The target was a DUF6818 domain-containing protein from Phytophthora.

Target sequence, possibly a single domain: MVQRGRRAGYHNYSVNEQMLLCTVAAEVKPLGRNMWEEVALEYNSRRGRSWLERDYDSLRRKFRNLYGKTKPTGNNDGFPPKLRPIALAHEVQYAIEMKGGAHVA

Starting nanobody, numbered sequentially along the chain: QVQLVESGGGLVQAGGSLRLSCAASGSIGNIWVMGWYRQAPGKERELVAAIMSLTGRTYYADSVKGRFTISRDNAKNTVYLQMNSLKPEDTAVYYCAADDSLTLERYWGQGTQVTVSS

This is the structural model for those sequences.
């Protein structure tokens, strides 16, 4: 049996959900599991009424998925709405890395 | 409700410099990027420069790279555009813009005129 990606929003995040996730992650700048649990508490307290409640692991995996995509350049019209979560995730990840110390590869 | 107020526009000779300012006020806590756009008569509005609120990282249109610099004073919630080596083709109305990460709204200032004479 082939598992489809259409299960009850299990892997689907709307643009609004992705932007809330990134906004909360920007505020918390999580460095480990306990801080990702803080992200989950804050995300779920602010989520839309019809949105699924998300646990910390789902939110962390989605965030990694977003910043793993190619960073948008922001040419001409700024960031189109569907690219904004990816752009913001890259900025948040950069800030998280700076918070985690003076790591210089 | 975000208000953006631009200032610093004017008339300048080619090769000259101007510094634009954009002060943001209101519900600005979720503004994640601010930038400058410009629109010349008969042309579409185009992005000139942007700065990311969280990191301070910047983006520029190819036409202004090396000549324009965007910067931010976080304490004043103000973004600046330093425009050097101005050319007649830089003549436009310059608009400040700010993007909200939760509402997905983009807010605009009323614009400031920049005129570069040859």
């Amino acid at each position: 049996m082939v598992q489809r990606g259409r299960r009850a929003g299990y892997h689907n995040y709307s643009v609004n959900e992705q932007m809330l996730l990134c906004t909360v992650a920007a505020e918390v700048k999580p460095l480990g599991r306990n801080m990702w649990e803080e992200v989950a508490l804050e995300y779920n307290s602010r989520r839309g009424r019809s949105w699924l409640e998300r646990d910390y692991d789902s939110l962390r995996r989605k965030f990694r998925n977003l910043y793993g995509k190619t960073k948008p350049t922001g040419n001409n019209d700024g960031f189109p709405p569907k690219l904004r979560p990816i752009a913001l995730a890259h900025e948040v990840q950069y800030a998280i890395e700076m918070k985690g110390g003076a790591h210089v590869a | 409700q975000v208000q953006l107020v631009e200032s610093g526009g004017g008339l300048v000779q080619a090769g000259g410099s101007l510094r634009l300012s954009c002060a943001a006020s209101g519900s600005i806590g979720n503004i994640w990027v601010m930038g400058w756009y410009r629109q010349a008569p008969g042309k579409e509005r185009e992005l000139v420069a942007a700065i990311m609120s969280l990191t301070g990282r910047t983006y520029y249109a190819d036409s202004v790279k090396g000549r324009f610099t965007i910067s931010r004073d976080n304490a004043k919630n103000t973004v600046y555009l330093q425009m050097n080596s101005l050319k007649p083709e830089d003549t436009a109305v310059y608009y400040c813009a700010a993007d909200d990460s939760l509402t997905l709204e983009r807010y605009w200032g009323q614009g400031t005129q920049v005129t570069v004479s040859s």

All structures and binding effects here were predicted computationally, and experiments might show something different.

The first candidate, M52F/L104M, gave stronger predicted binding and became the current lead. In the nanobody's CDR2, phenylalanine lay against target F79 and E91, as methionine had. In CDR3, M104 kept leucine's contact with target M19 and its backbone hydrogen bond to R84, while adding packing against V15, P81 and R84. Binder W32 lost contact with target F79. The longer reach of M104 may have helped, though neither replacement was tested alone.

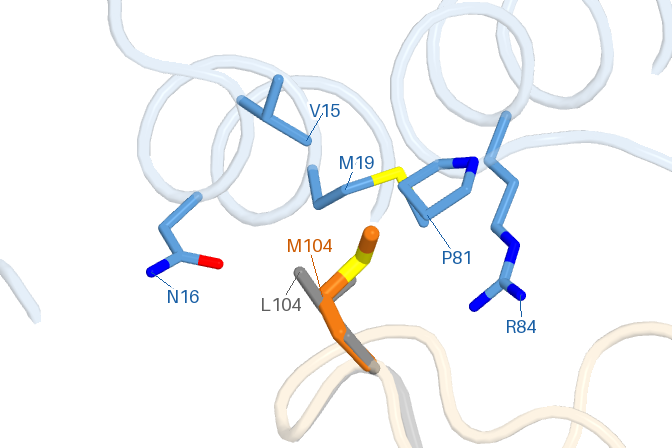
L104M, with the old side chain gray, the new one orange, and target V15, M19, P81 and R84 blue. The close-ups each come from a single predicted structure, whose polar contacts are dashed; the text counts only contacts that most of the models share.

With D99L/L102D, predicted binding was much weaker. In the lead's CDR3, D99 only grazed target R84, whereas L102 rested on target L20 and T23. The candidate could not be placed reliably, so a mismatch between aspartate and that largely nonpolar patch remained only a possibility.

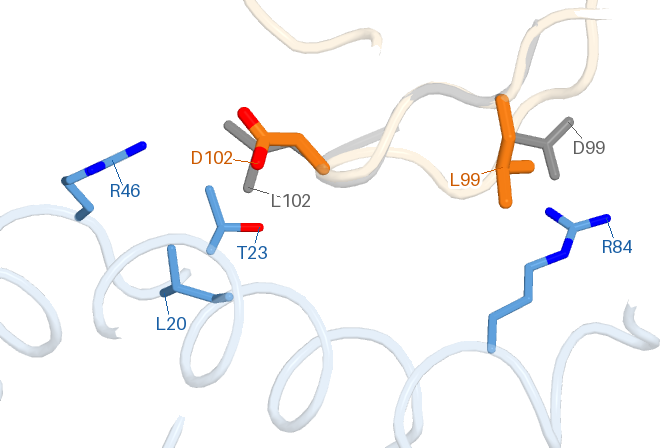
L102D and D99L, overlaid on the lead's pose, beside target L20, T23 and R84.

L102F/R106Q weakened predicted binding. Phenylalanine retained target L20 but lost T23, and glutamine gave up arginine's hydrogen bond to the backbone of target D77. Binder Y37 and M104 also parted from target D77 and P81, respectively, suggesting a looser hold on that stretch.

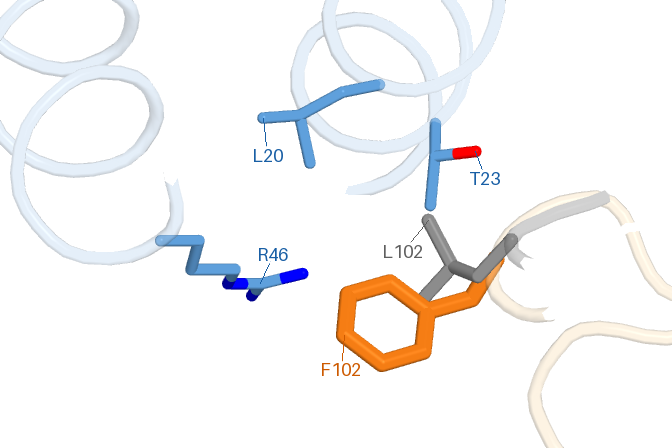
L102F beside target L20, T23 and R46.

F52L/L54Y/L102I was predicted to bind much more weakly. L52 kept target E91 but lost F79, which binder W32 and Y59 now touched. Tyrosine at 54 stayed on target A26 but exchanged V92 and A95 for L88 and E91, perhaps because its ring did not fit leucine's place. I102 preserved the contacts of L102.

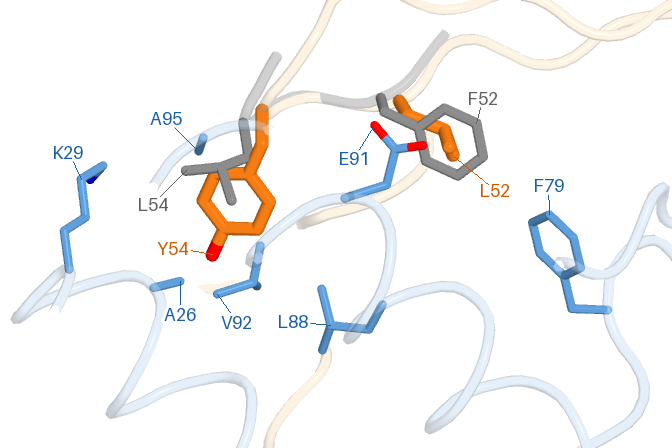
L54Y and F52L among target A26, F79, L88, E91, V92 and A95.

For W32Y/R57M, predicted binding was far weaker. Tryptophan in CDR1 had covered target R84, A87 and L88, while the smaller tyrosine met M19 and L88. Methionine at 57 lay against target E91 and Y94 but could not reproduce arginine's salt bridge to E91. Either loss could have mattered.

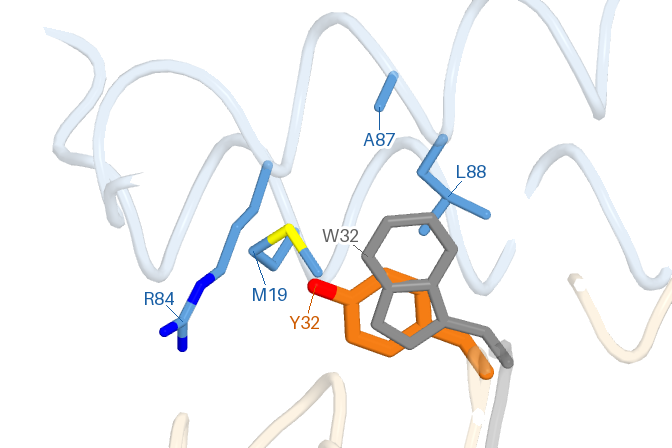
W32Y with target M19, R84, A87 and L88.

R57W/L102M/R106N also made predicted binding much weaker. Tryptophan traded the salt bridge to target E91 for packing against K71, E91 and Y94, and M102 kept leucine's partners. Position 106 hydrogen-bonded to target R84 instead of the D77 backbone. Binder D99 gained a salt bridge to R84, apparently too little compensation, while binder L54 and M104 lost target A26 and P81, respectively.

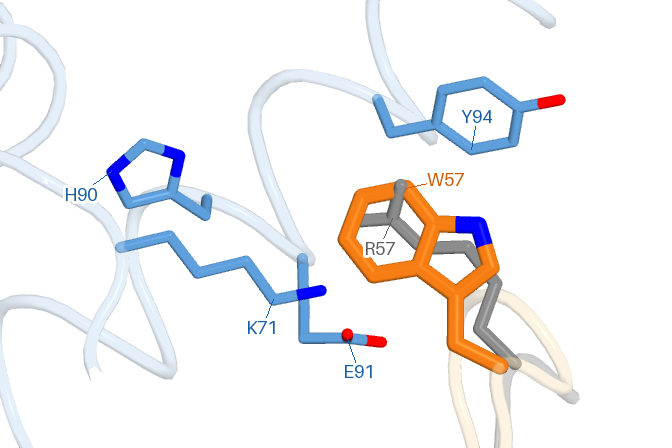
R57W near target K71, E91 and Y94.

Predicted binding weakened sharply with Y59A/D99G/S101T. In the lead, Y59 and D99 made only marginal contact, but S101 hydrogen-bonded to target T23. Threonine's extra methyl group or glycine's flexibility might have disturbed CDR3, although there was no dependable model of the complex to show it.

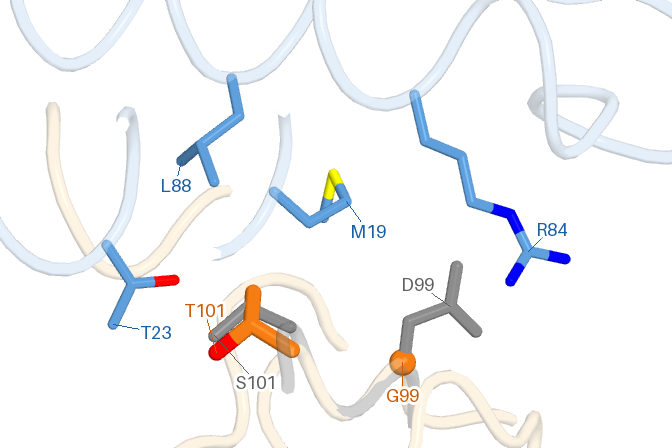
S101T and D99G, superimposed on the lead's pose, near target M19, T23, R84 and L88.

The candidate L54E/R106S had much weaker predicted binding, and its position on the target was uncertain. Leucine had occupied a nonpolar patch formed by target A26, V92 and A95, where burying a carboxylate would probably be costly. Serine was probably also too short to replace arginine's bond to the target D77 backbone.

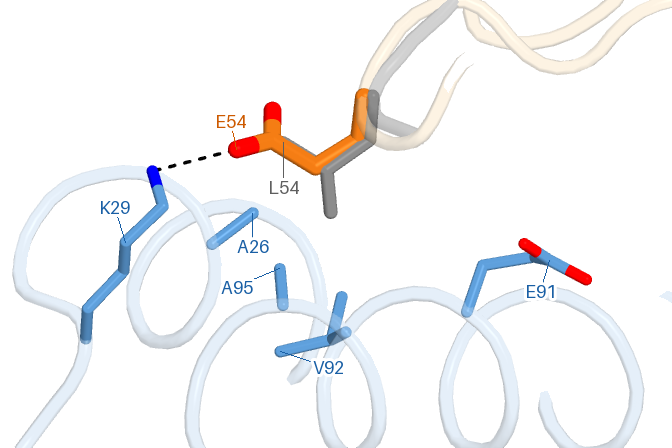
L54E beside target A26, V92 and A95.

F52Y/T55S/D99N left predicted binding far weaker. Tyrosine, despite differing by only a hydroxyl, lost the contact with target F79. Serine preserved threonine's hydrogen bond to target E91 and its contact with Y94, but no longer packed against E91. N99 found no lasting partner, and binder R57 separated from target Y94. Together these changes suggested poorer packing around CDR2.

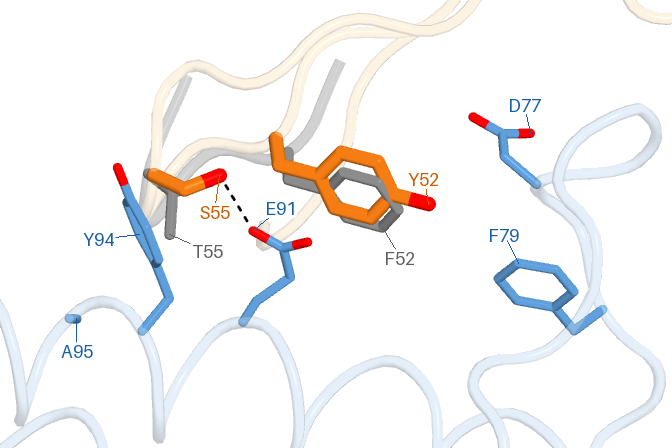
T55S and F52Y with target F79, E91 and Y94.

S53I/L102I strengthened predicted binding, and both replacements joined the current lead. Neither serine nor isoleucine at 53 touched the target consistently, and I102 met target L20 and T23 just as leucine had. The contacts therefore did not explain the gain, though branching near the backbone might have steadied either loop.

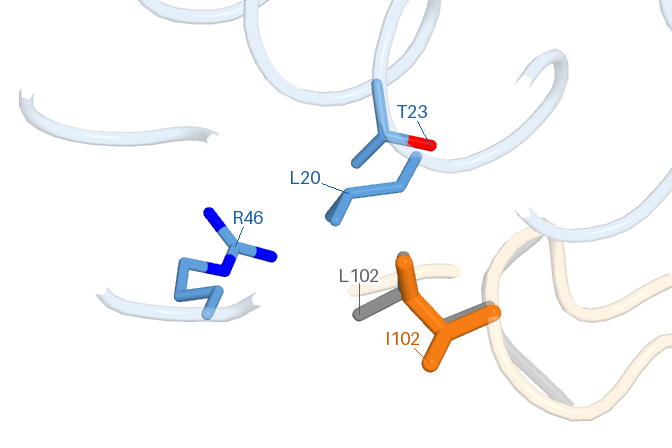
L102I beside target L20, T23 and R46.

Against this lead, D99Y/I102F was predicted to bind much more weakly. Aromatic rings replaced an aspartate at the edge of target R84 and an isoleucine seated on target L20 and T23. No trustworthy arrangement emerged, but the outcome was consistent with the earlier setback involving phenylalanine at 102.

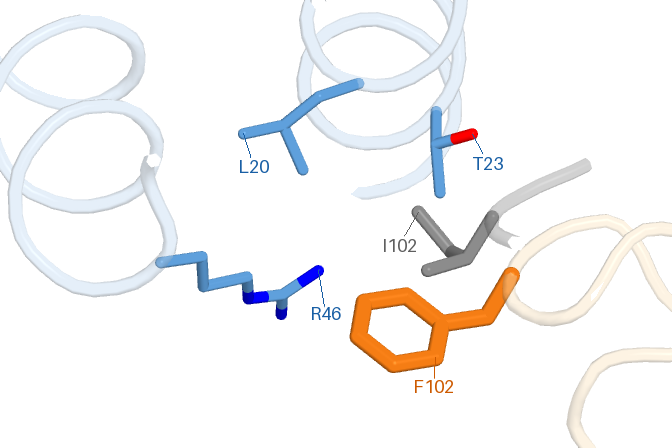
I102F near target L20, T23 and R46.

F52K/R57N gave much weaker predicted binding. Asparagine surrendered arginine's salt bridge to target E91 and its packing against Y94. Lysine formed its own bridge to E91 but lacked phenylalanine's contact with target F79. Among other shifts, binder L47 lost its backbone hydrogen bond to target N76, and binder Y37 gained a hydrogen bond to target D77. Simply supplying E91 with a positive partner seemed insufficient.

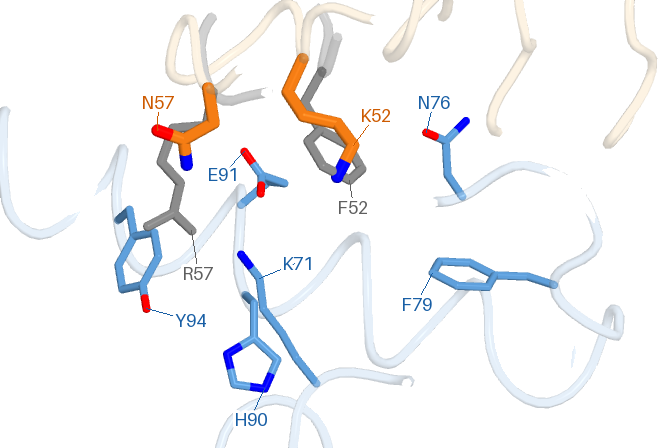
R57N and F52K among target N76, F79, E91 and Y94.

With L54P/R57D, predicted binding was again far weaker, and the binding geometry was unresolved. Proline removed the leucine that had covered target A26, V92 and A95 and may have strained CDR2. Aspartate put a negative charge where arginine had paired with target E91, plausibly turning attraction into repulsion.

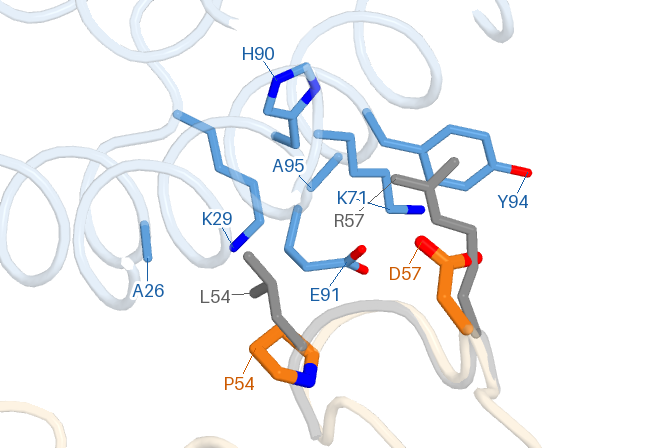
R57D and L54P, overlaid on the lead's pose, near target A26, E91, Y94 and A95.

F52N/M104E greatly weakened predicted binding. The lead's phenylalanine had lain against target F79 and E91, and its methionine against target V15, M19, P81 and R84. The new contacts could not be assigned with confidence, but both replacements removed nonpolar surface, a loss that any attraction between glutamate and R84 apparently did not offset.

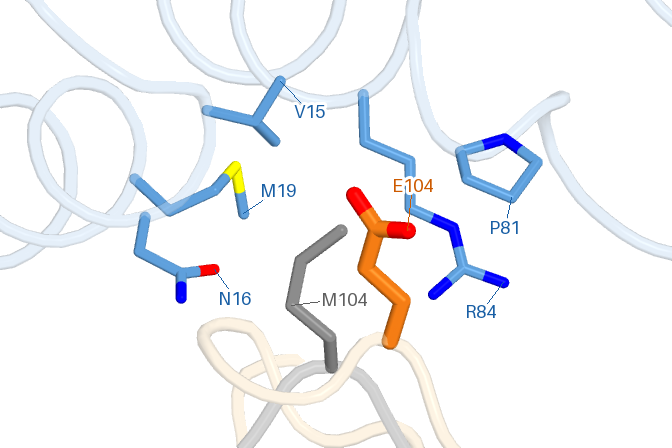
M104E with target V15, M19, P81 and R84.

Much weaker predicted binding also followed L54D/R57V. Aspartate introduced charge where leucine had met target A26, V92 and A95, and valine could not form arginine's salt bridge to target E91. Both were plausible liabilities, although the modelled complex was too uncertain to confirm either.

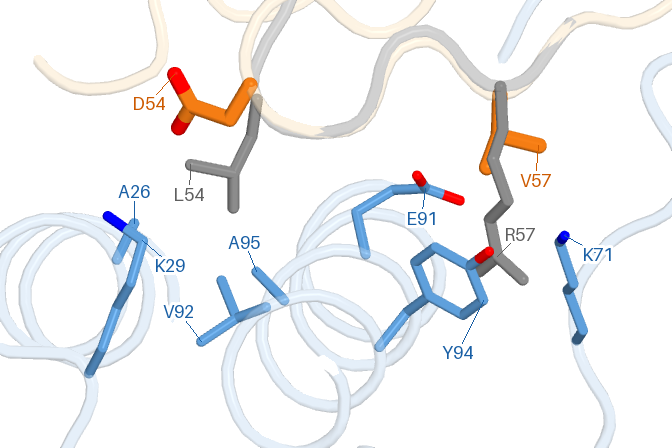
R57V and L54D, superimposed on the lead's pose, beside target A26, E91, V92, Y94 and A95.

For I102Q/M104Y, predicted binding was much weaker. Glutamine only brushed target T23 and R46, abandoning isoleucine's packing against L20 and T23. Tyrosine met target N16 and M19 but lost V15, P81 and R84, including the backbone hydrogen bond. Binder S101 gained a backbone hydrogen bond to target T23, yet CDR3 as a whole appeared to fit less closely.

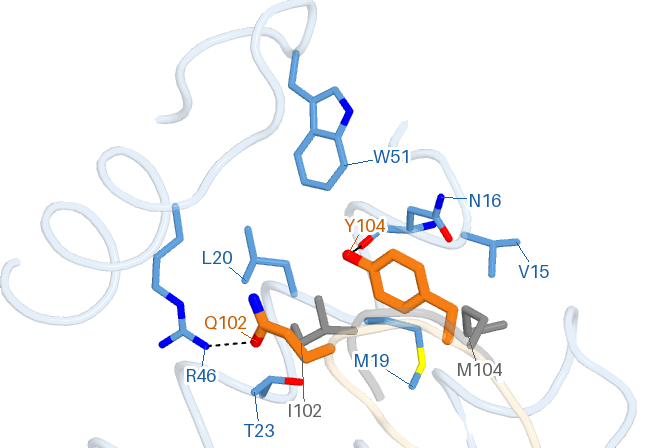
M104Y and I102Q among target V15, N16, M19, L20, T23 and R46.

V33L/D99E/T103S produced stronger predicted binding and became the current lead. Leucine reached target F79, where valine had made no lasting contact. Glutamate, one methylene longer than aspartate, turned a glancing approach to target R84 into a salt bridge. Position 103 had no steady partner before or after. Binder L47 also gained packing against target N76, and binder R106 a salt bridge to target D77. Added reach at 33 and 99 was a likely explanation, though the contributions could not be separated.

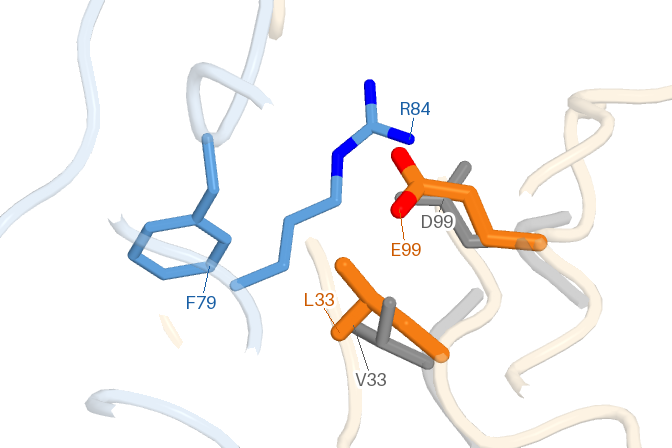
D99E and V33L with target F79 and R84.

N30S/R57H left predicted binding essentially unchanged, and the lead was retained. N30 had only skirted target T23, E27 and R46, and serine made no persistent contact. Histidine kept the packing against target Y94 and replaced the E91 salt bridge with a hydrogen bond and packing. It also removed arginine's positive charge from beside target K71, which may have balanced the exchange.

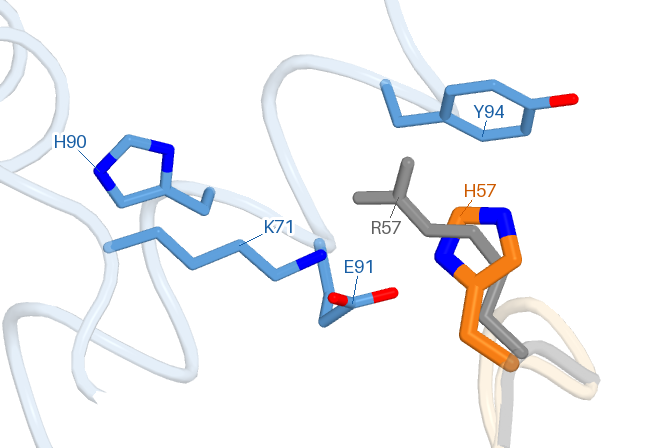
R57H near target K71, E91 and Y94.

The best design overall carried V33L/M52F/S53I/D99E/L102I/T103S/L104M. Its predicted binding was much stronger than that of the starting nanobody, and its interface was modelled with confidence.

Final sequence: QVQLVESGGGLVQAGGSLRLSCAASGSIGNIWLMGWYRQAPGKERELVAAIFILTGRTYYADSVKGRFTISRDNAKNTVYLQMNSLKPEDTAVYYCAAEDSISMERYWGQGTQVTVSS

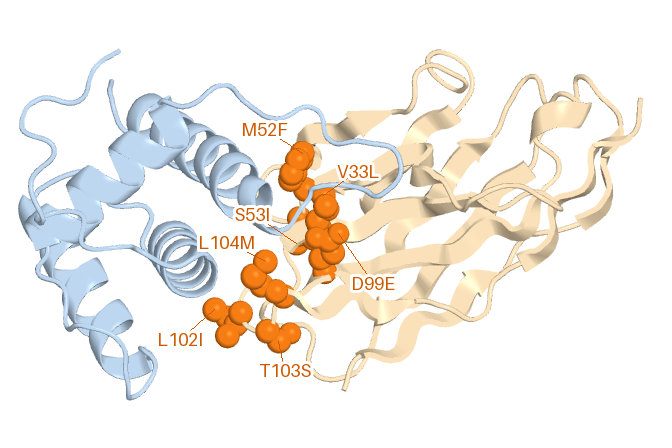
The final complex, with the target pale blue, the binder pale orange and the side chains that differ from the start as orange spheres.

The predictions favored a binder with closely fitted nonpolar side chains: W32 against target M19, R84, A87 and L88; L33 and F52 against target F79; L54 against target A26, V92 and A95; I102 against target L20 and T23; and flexible M104 across target V15, M19, P81 and R84.

Around these, they favored polar groups able to reach their partners. Binder E99 paired with target R84, and binder R106 with target D77. Target E91 was served by binder T55 and a hydrogen-bond donor at 57, either arginine or, apparently, histidine. Hydrogen bonds from binder S101 to target T23, and between the backbones of binder L47 and target N76, completed the arrangement.

The predictions disfavored candidates with charge, proline or tyrosine at binder position 54, polar groups or leucine at 52, polar or aromatic residues at 102, glutamate or tyrosine at 104, or shorter neutral residues at 106. Because every candidate combined replacements, these preferences were inferences about each position rather than isolated effects.